# Designing an antibody Fv against a toxin-antitoxin translational repressor

The starting design is an antibody Fv that sits on a largely helical face of its target, a cytotoxic translational repressor of a toxin-antitoxin stability system from Desulfitobacteriaceae. Every structure and binding effect described here is a computational prediction, not a measurement.

Target: MNIVITTRAKKDLEKLDKATRNRVYLALEHFVAGQRVDIKKLRGSENYRIRVGECRVIIDISKQTVTVYTFRVLHSKEAYDK

Starting design: VH: QVQLQESGAEVMKPGASVKISCKATGYTFTGYFMEWMKQRPGGGLEYIGEIFIALGFTYYNEKFKGKATFTADTSSNTAYMQLSSLTSEDSAVYYCARADLVPDYWGQGTTLTVSS VL: DIELTQSPATLSVTPGDSVSLSCRASQSVGNNLHWYQQKSHEPPRLLIKYASTLQSGIPSRFSGSGSGTDFTLSINSVETEDFGMYFCGQDGGSSLTFGGGTKLEIK

Predicted starting complex, target first:
Amino acid sequence: MNIVITTRAKKDLEKLDKATRNRVYLALEHFVAGQRVDIKKLRGSENYRIRVGECRVIIDISKQTVTVYTFRVLHSKEAYDK
Amino acid sequence: QVQLQESGAEVMKPGASVKISCKATGYTFTGYFMEWMKQRPGGGLEYIGEIFIALGFTYYNEKFKGKATFTADTSSNTAYMQLSSLTSEDSAVYYCARADLVPDYWGQGTTLTVSS
Amino acid sequence: DIELTQSPATLSVTPGDSVSLSCRASQSVGNNLHWYQQKSHEPPRLLIKYASTLQSGIPSRFSGSGSGTDFTLSINSVETEDFGMYFCGQDGGSSLTFGGGTKLEIK
């Protein structure tokens, strides 16, 4: 199974702190090696997300290829007043 | 026993390119990152970047983009760093270091001297 | 880049003394701060990871403390093999950065 990282995902990855970036790389390797990761299918989409700490890795799986589209960081400082 | 053996010292002319090797033994090569550091006289350490061996993914410190290129050969358990367009500012000791998340074992260092 | 400032630049001690070395980050790195020792003509050696976790094989006279921006490496009863350079390094930013080092030398 091959991994392809899009240009957008590379830019997102470069914005992460080094510790988080390296944990994301390890999680992707674990996933393609068939090891257990925190993965869920996104509602209303053909995409999945892998959770790595506060980071969400958005992927597509097609014909033995995993395409990484983007990384989203959930900031714990964001208000939840609603 | 983890060991990282770097290639020998190099003396190069400005404008040339050099390829430094780092041979890994004593651990599963593909389970780790290989990171690269530069140390100039005066002792300051600079992070050049890293390669995740299993997947070939690289990250370069912005300062070294276009200067350094990382590759690896899993059949020989060897990581490589190529430095291009050498100048006297590239004269330094270069280290490879294995990392799970934190660089824990370092090679002996490769001294590069760039002089006319 | 996150700047790390180490102090003092040089620390002269007698074997048996206890010492503390300081590392201050320009912004918070949480516990993503690591300590290295480098003796003359040798590569760096990891002593402490994540501010306070002693690396396997490192003597218990070494300890680390702190979080955020202020970190301390302590050596309880310095031994003759402890003389050399000490660097802090952080991976809480996008690139790993290192402090300028503290030289521990014999008085």

Numbering is sequential along each chain. Heavy Glu35 and Glu50 form salt bridges with target Lys18, and Glu50 also pairs with target Arg21. Heavy Phe33, Phe52, Leu55 and Phe57 cover a patch that includes target Ile3, Ile5, Tyr25 and Leu26. Light CDR-L3 hydrogen-bonds to target Lys18, Ala19 and Arg21.

Each mutant is built from, and compared with, the best design so far, called the reference.

## Light p.Leu96Asp

Relative to the reference, light p.Leu96Asp weakens the predicted association. Leu96, in CDR-L3, rests against target Lys18. Aspartate keeps that contact and adds a salt bridge, but light Asp91 loses its backbone hydrogen bond to target Ala19. With the lysine already paired, another carboxylate may cost more to bury than it returns.

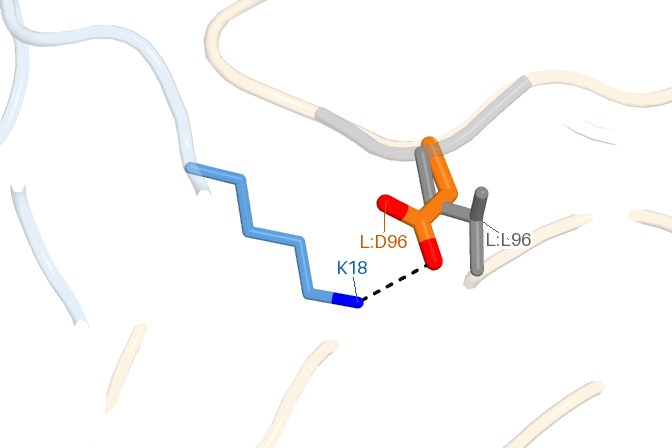
Light p.Leu96Asp beside target Lys18, with the old side chain gray, the new one orange and the target blue. Dashes in these pictures mark polar contacts in a single prediction; the description keeps to bonds found in a majority of the models.

## Heavy p.Phe57Leu

The heavy p.Phe57Leu mutant is indistinguishable from the reference in computed binding. In CDR-H2, leucine keeps the ring's contacts with target Ile5 and Tyr25 but no longer reaches Ile3. A smaller hydrophobe apparently suffices, though without a gain Phe57 stays.

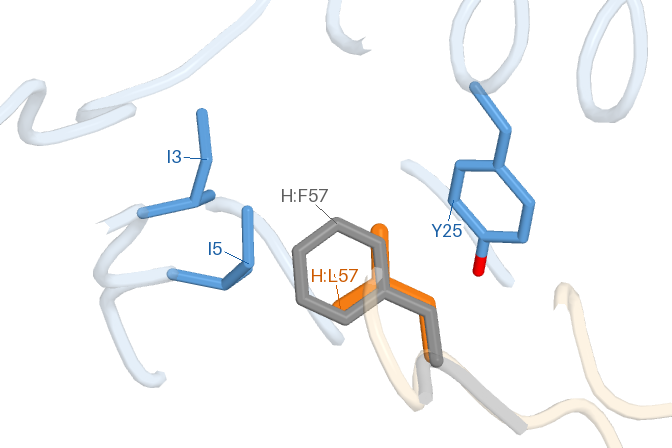
Heavy p.Phe57Leu with target Ile3, Ile5 and Tyr25.

## Light p.Gly93Pro

Light p.Gly93Pro severely impairs predicted binding. Gly93 makes a backbone-to-backbone hydrogen bond with target Lys18, whereas the mutant cannot be placed reliably on the target. Proline lacks an amide hydrogen and restricts the backbone, and either property could disrupt CDR-L3.

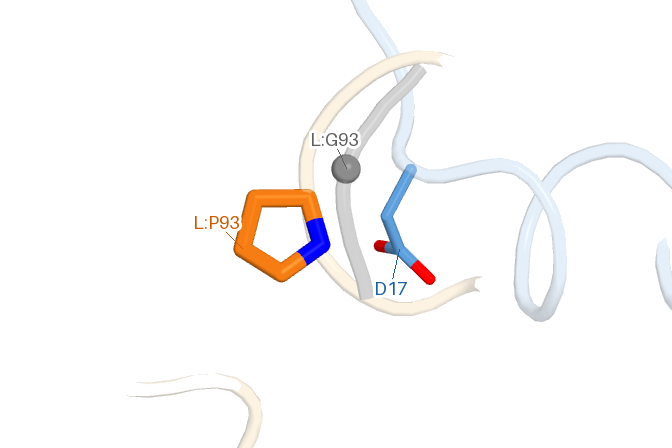
Light p.Gly93Pro near target Asp17, with the mutant overlaid on the reference pose.

## Heavy p.Ala99Gly

The binder bearing heavy p.Ala99Gly is expected to stick better than the reference. Neither residue at this CDR-H3 position touches the target consistently, so contacts do not explain the gain. Removing the methyl group may let the loop settle differently. This mutant becomes the reference.

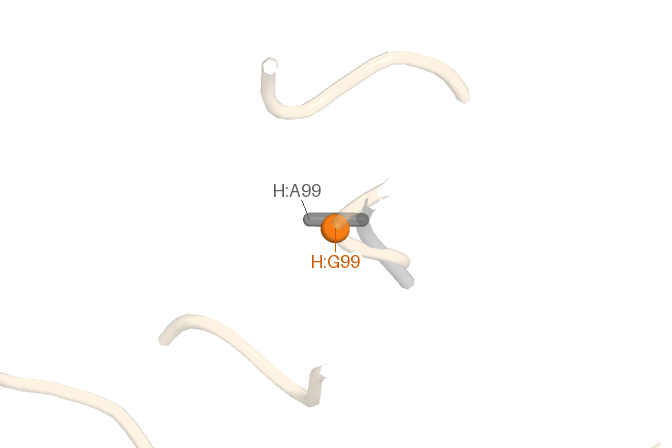
Heavy p.Ala99Gly, with no target residue close enough to draw.

## Light p.Ser94Asp

Against the reference, light p.Ser94Asp loses on predicted affinity. The backbone hydrogen bond to target Arg21 survives, but heavy Phe57 leaves target Ile3 and the salt bridge from heavy Lys65 to target Glu14 breaks. The new negative charge, close to target Glu14 and Asp17, may push the partners out of register.

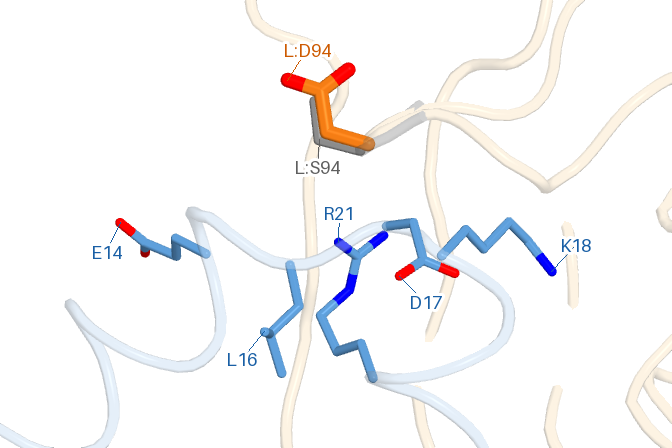
Light p.Ser94Asp with target Glu14, Leu16, Asp17, Lys18 and Arg21.

## Heavy p.Glu35Pro, heavy p.Tyr59Ile and light p.Asn32Asp

For heavy p.Glu35Pro and p.Tyr59Ile with light p.Asn32Asp, the prediction is much weaker binding, with no dependable pose. In the reference, Glu35 pairs with target Lys18, Tyr59 lies against Glu14 and Arg21, and Asn32 grazes Ala19. Trading a salt-bridging residue for proline is a plausible cause, but the mutations cannot be separated.

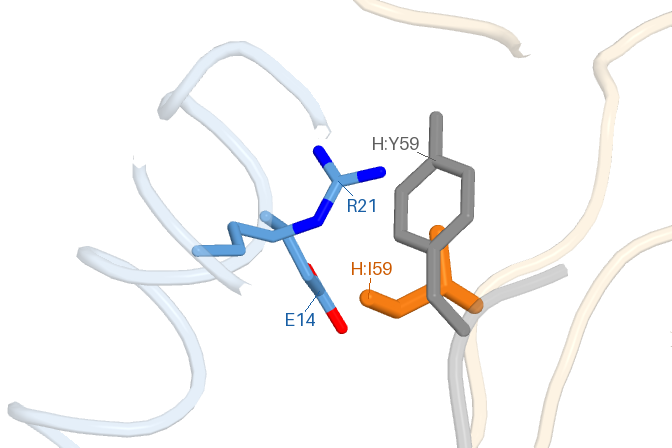
Heavy p.Tyr59Ile with target Glu14 and Arg21.

## Heavy p.Phe52Leu, heavy p.Leu101Ile and light p.Ser94Asn

Together, heavy p.Phe52Leu, heavy p.Leu101Ile and light p.Ser94Asn weaken the modelled association. Position 52 keeps target Tyr25 but gives up Leu26 and Glu29. In CDR-H3, Ile101 retains target Asn22, Arg23 and Leu26, adding Ala19 and a backbone hydrogen bond to Lys18. Asn94 adds hydrogen bonds to the target backbone from Glu14 to Leu16. Losing the ring at 52 may outweigh these additions; extra contacts alone do not guarantee a gain.

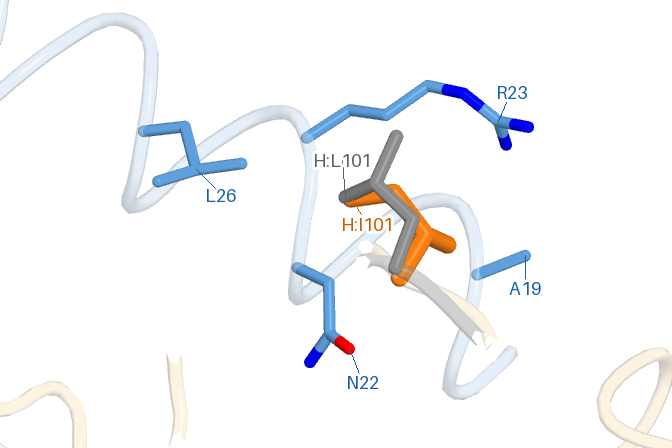
Heavy p.Leu101Ile with target Ala19, Asn22, Arg23 and Leu26.

## Heavy p.Gly99Asp, heavy p.Pro103Ile and light p.Ala51Val

The mutant with heavy p.Gly99Asp, heavy p.Pro103Ile and light p.Ala51Val is far inferior in computed binding and has no trustworthy pose. None of the original residues makes a lasting target contact, so the cause is probably indirect. Replacing both a glycine and a proline could reshape CDR-H3.

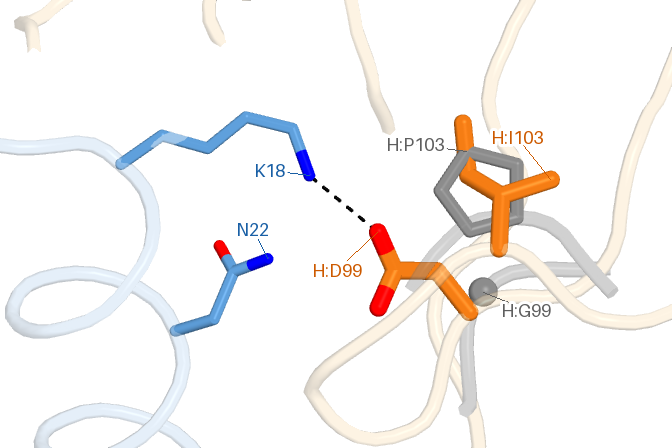
Heavy p.Gly99Asp and p.Pro103Ile with target Lys18 and Asn22.

## Heavy p.Glu35Gln, light p.Tyr50Glu and light p.Asp91Asn

Combining heavy p.Glu35Gln with light p.Tyr50Glu and p.Asp91Asn greatly impairs predicted binding and leaves the pose uncertain. In the reference, Glu35 and Asp91 both meet target Lys18, while Tyr50 only brushes Arg23. The amides keep roughly the shape of the acids, suggesting that charge around Lys18 matters, although Glu50 in the light chain may contribute to the loss.

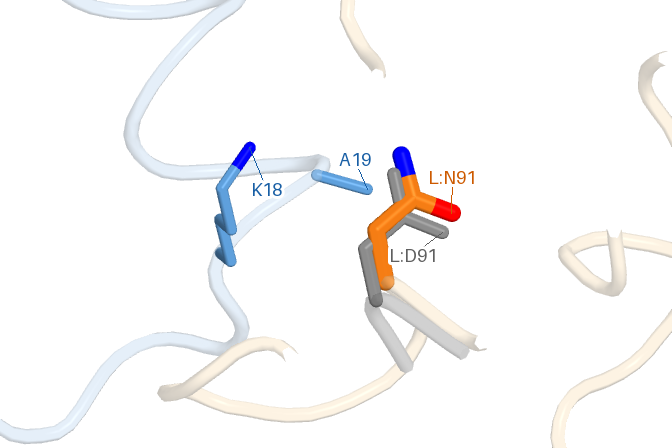
Light p.Asp91Asn with target Lys18 and Ala19, the mutant overlaid on the reference pose.

## Heavy p.Leu55Phe, light p.Asn32Thr and light p.Asp91Val

The binder bearing heavy p.Leu55Phe, light p.Asn32Thr and light p.Asp91Val is expected to stick less well than the reference. Phe55 adds target Leu28 to the existing Ile3 and Glu29 contacts. However, Thr32 no longer brushes target Ala19, and Val91 touches Lys18 without keeping the backbone bond to Ala19. Heavy Lys65 also parts from target Glu14. The extra packing seems not to repay these losses.

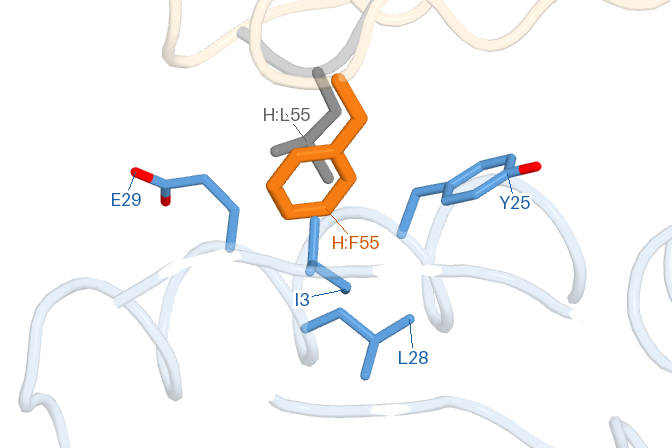
Heavy p.Leu55Phe with target Ile3, Tyr25, Leu28 and Glu29.

## Heavy p.Phe33Thr

Against the reference, heavy p.Phe33Thr wins on predicted affinity. The CDR-H1 ring touches target Asn22, Tyr25 and Leu26, whereas threonine touches only Tyr25. Elsewhere, light Asp91 gains packing against target Ala19 and heavy Phe57 leaves Ile3. The smaller residue perhaps lets the helix seat more comfortably. This mutant becomes the reference.

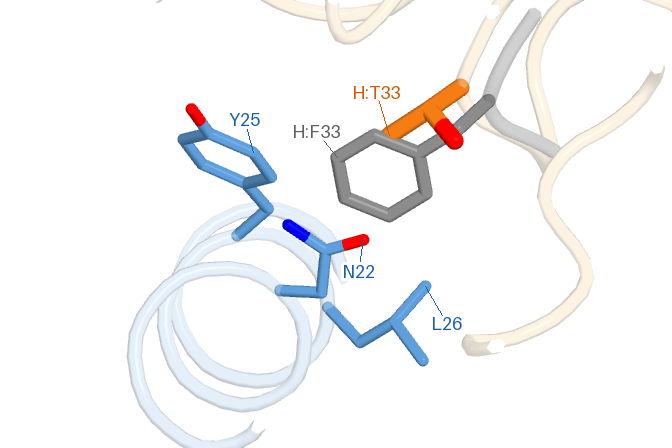
Heavy p.Phe33Thr with target Asn22, Tyr25 and Leu26.

## Heavy p.Glu50Thr

For heavy p.Glu50Thr, the prediction is a large loss of binding. This CDR-H2 glutamate forms salt bridges with target Lys18 and Arg21 and hydrogen bonds with Asn22 and Tyr25. Threonine, short and neutral, merely skims Lys18 and Asn22. Neighbours rearrange, with heavy Glu35 now hydrogen-bonding to target Asn22, but apparently cannot replace the glutamate's charge and reach.

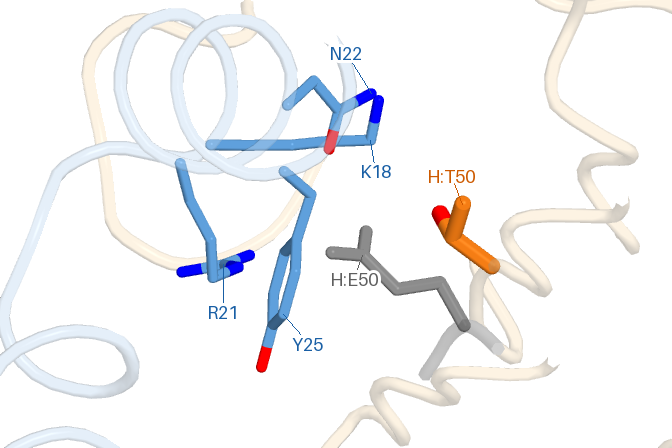
Heavy p.Glu50Thr with target Lys18, Arg21, Asn22 and Tyr25.

## Heavy p.Glu35Met, p.Glu50Asn and p.Thr58Ser

Heavy p.Glu35Met, p.Glu50Asn and p.Thr58Ser sharply weaken the predicted association, and no convincing pose emerges. Both glutamates that pair with target Lys18 are gone, while Thr58 only skirts Tyr25 in the reference. The previous mutant suggests that losing Glu50 could account for much of this.

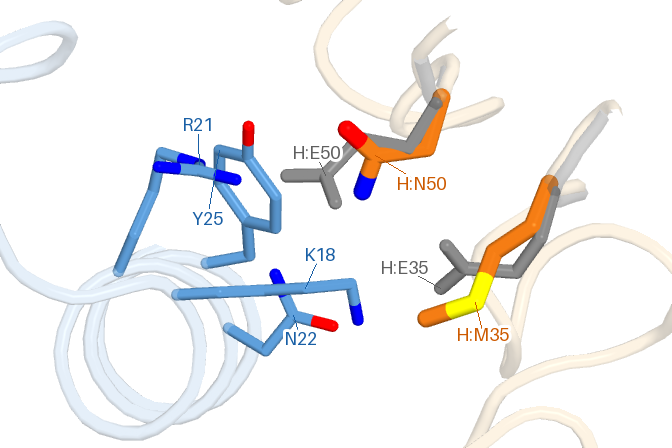
Heavy p.Glu50Asn and p.Glu35Met with target Lys18, Arg21, Asn22 and Tyr25, the mutant overlaid on the reference pose.

## Heavy p.Phe52Tyr, heavy p.Ala54Ser and light p.Ala51Val

The mutant with heavy p.Phe52Tyr, heavy p.Ala54Ser and light p.Ala51Val is superior to the reference in computed binding. Phe52 lies against target Tyr25, Leu26 and Glu29; tyrosine keeps Tyr25 but shifts to packing and hydrogen bonding with Arg21 and Asn22. Ala54 scarcely reaches target Glu29, whereas serine hydrogen-bonds to both Glu29 and Tyr25. Light position 51 stays clear of the target, and heavy Tyr59 loses target Glu14.

The new hydroxyls plausibly suit this polar helix face, though no mutation is tested alone. All three carry forward in the new reference.

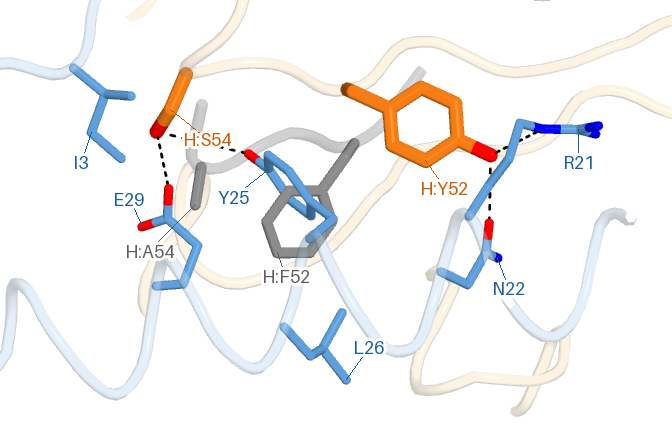
Heavy p.Phe52Tyr and p.Ala54Ser with target Ile3, Arg21, Asn22, Tyr25, Leu26 and Glu29.

## Heavy p.Glu50Thr, heavy p.Phe57Val and light p.Asp91Tyr

Heavy p.Glu50Thr and p.Phe57Val with light p.Asp91Tyr badly impair predicted binding, leaving no reliable pose. In this reference, Glu50 engages target Lys18 and Asn22, Phe57 now lies on Lys10, Leu13 and Glu14, and Asp91 meets Lys18 and Ala19. Thr50 is already costly alone, and the bulky Tyr91 may also crowd the lysine.

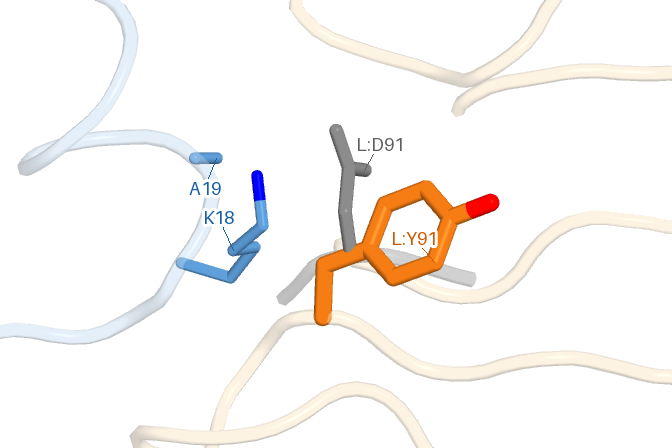
Light p.Asp91Tyr with target Lys18 and Ala19.

## Heavy p.Tyr32Asp

The binder bearing heavy p.Tyr32Asp is expected to stick far less well than the reference. Tyr32 makes only glancing contact with target Tyr25, and aspartate makes no consistent contact. Yet hydrogen bonds vanish between heavy Thr30 and target Tyr25, heavy Glu50 and target Asn22, and heavy Tyr52 and target Arg21. Glu50 regains Arg21 and Tyr25 without rescuing the mutant. The ring may support CDR-H1 and, through it, the surrounding network.

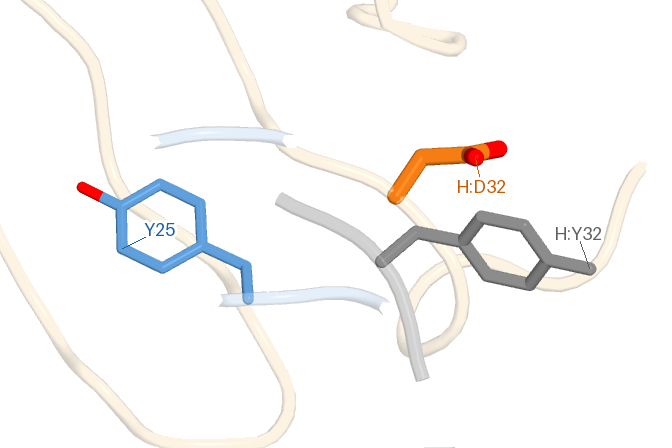
Heavy p.Tyr32Asp with target Tyr25.

## The final design

The best design carries heavy p.Phe33Thr, p.Phe52Tyr, p.Ala54Ser and p.Ala99Gly, plus light p.Ala51Val. It is predicted to bind far better than the starting design, with a confidently modelled interface.

Final design: VH: QVQLQESGAEVMKPGASVKISCKATGYTFTGYTMEWMKQRPGGGLEYIGEIYISLGFTYYNEKFKGKATFTADTSSNTAYMQLSSLTSEDSAVYYCARGDLVPDYWGQGTTLTVSS VL: DIELTQSPATLSVTPGDSVSLSCRASQSVGNNLHWYQQKSHEPPRLLIKYVSTLQSGIPSRFSGSGSGTDFTLSINSVETEDFGMYFCGQDGGSSLTFGGGTKLEIK

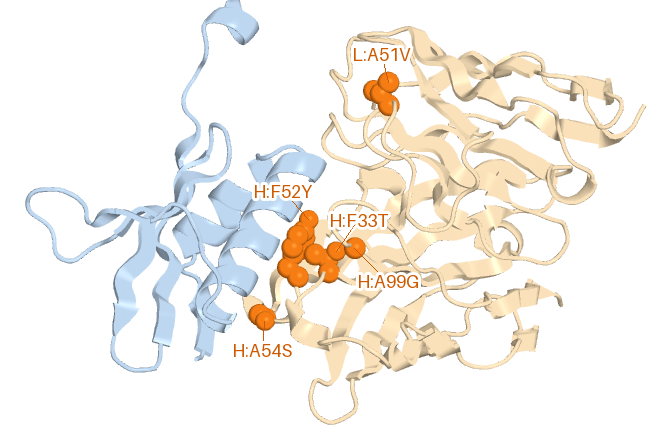
The final complex, with the target pale blue, the binder pale orange and side chains that differ from the start as orange spheres.

## What this target wants from a binder

The predictions favor a mixed acidic and hydrophobic pocket for target Lys18, built from heavy Glu35, Glu50 and Tyr47 with light Asp91 and Leu96. Evidence is clearest for Glu50, since Glu35 and Asp91 change only in combinations. Light Gly93 and Ser94 supply backbone hydrogen bonds alongside.

Along target Arg21, Asn22, Tyr25 and Glu29, they favor hydroxyl-bearing residues: a small Thr33 in the heavy chain, with Tyr52 and Ser54 supported as a pair. Heavy Leu55, Phe57, Tyr59 and Leu101 provide the surrounding packing, and leucine is tolerated at 57 in the starting pose. Behind the interface, glycine is preferred at heavy 99 and tyrosine at heavy 32.

The predictions disfavor removing the acids around target Lys18, adding aspartate at light 94, light 96 or heavy 32, and placing proline at light 93.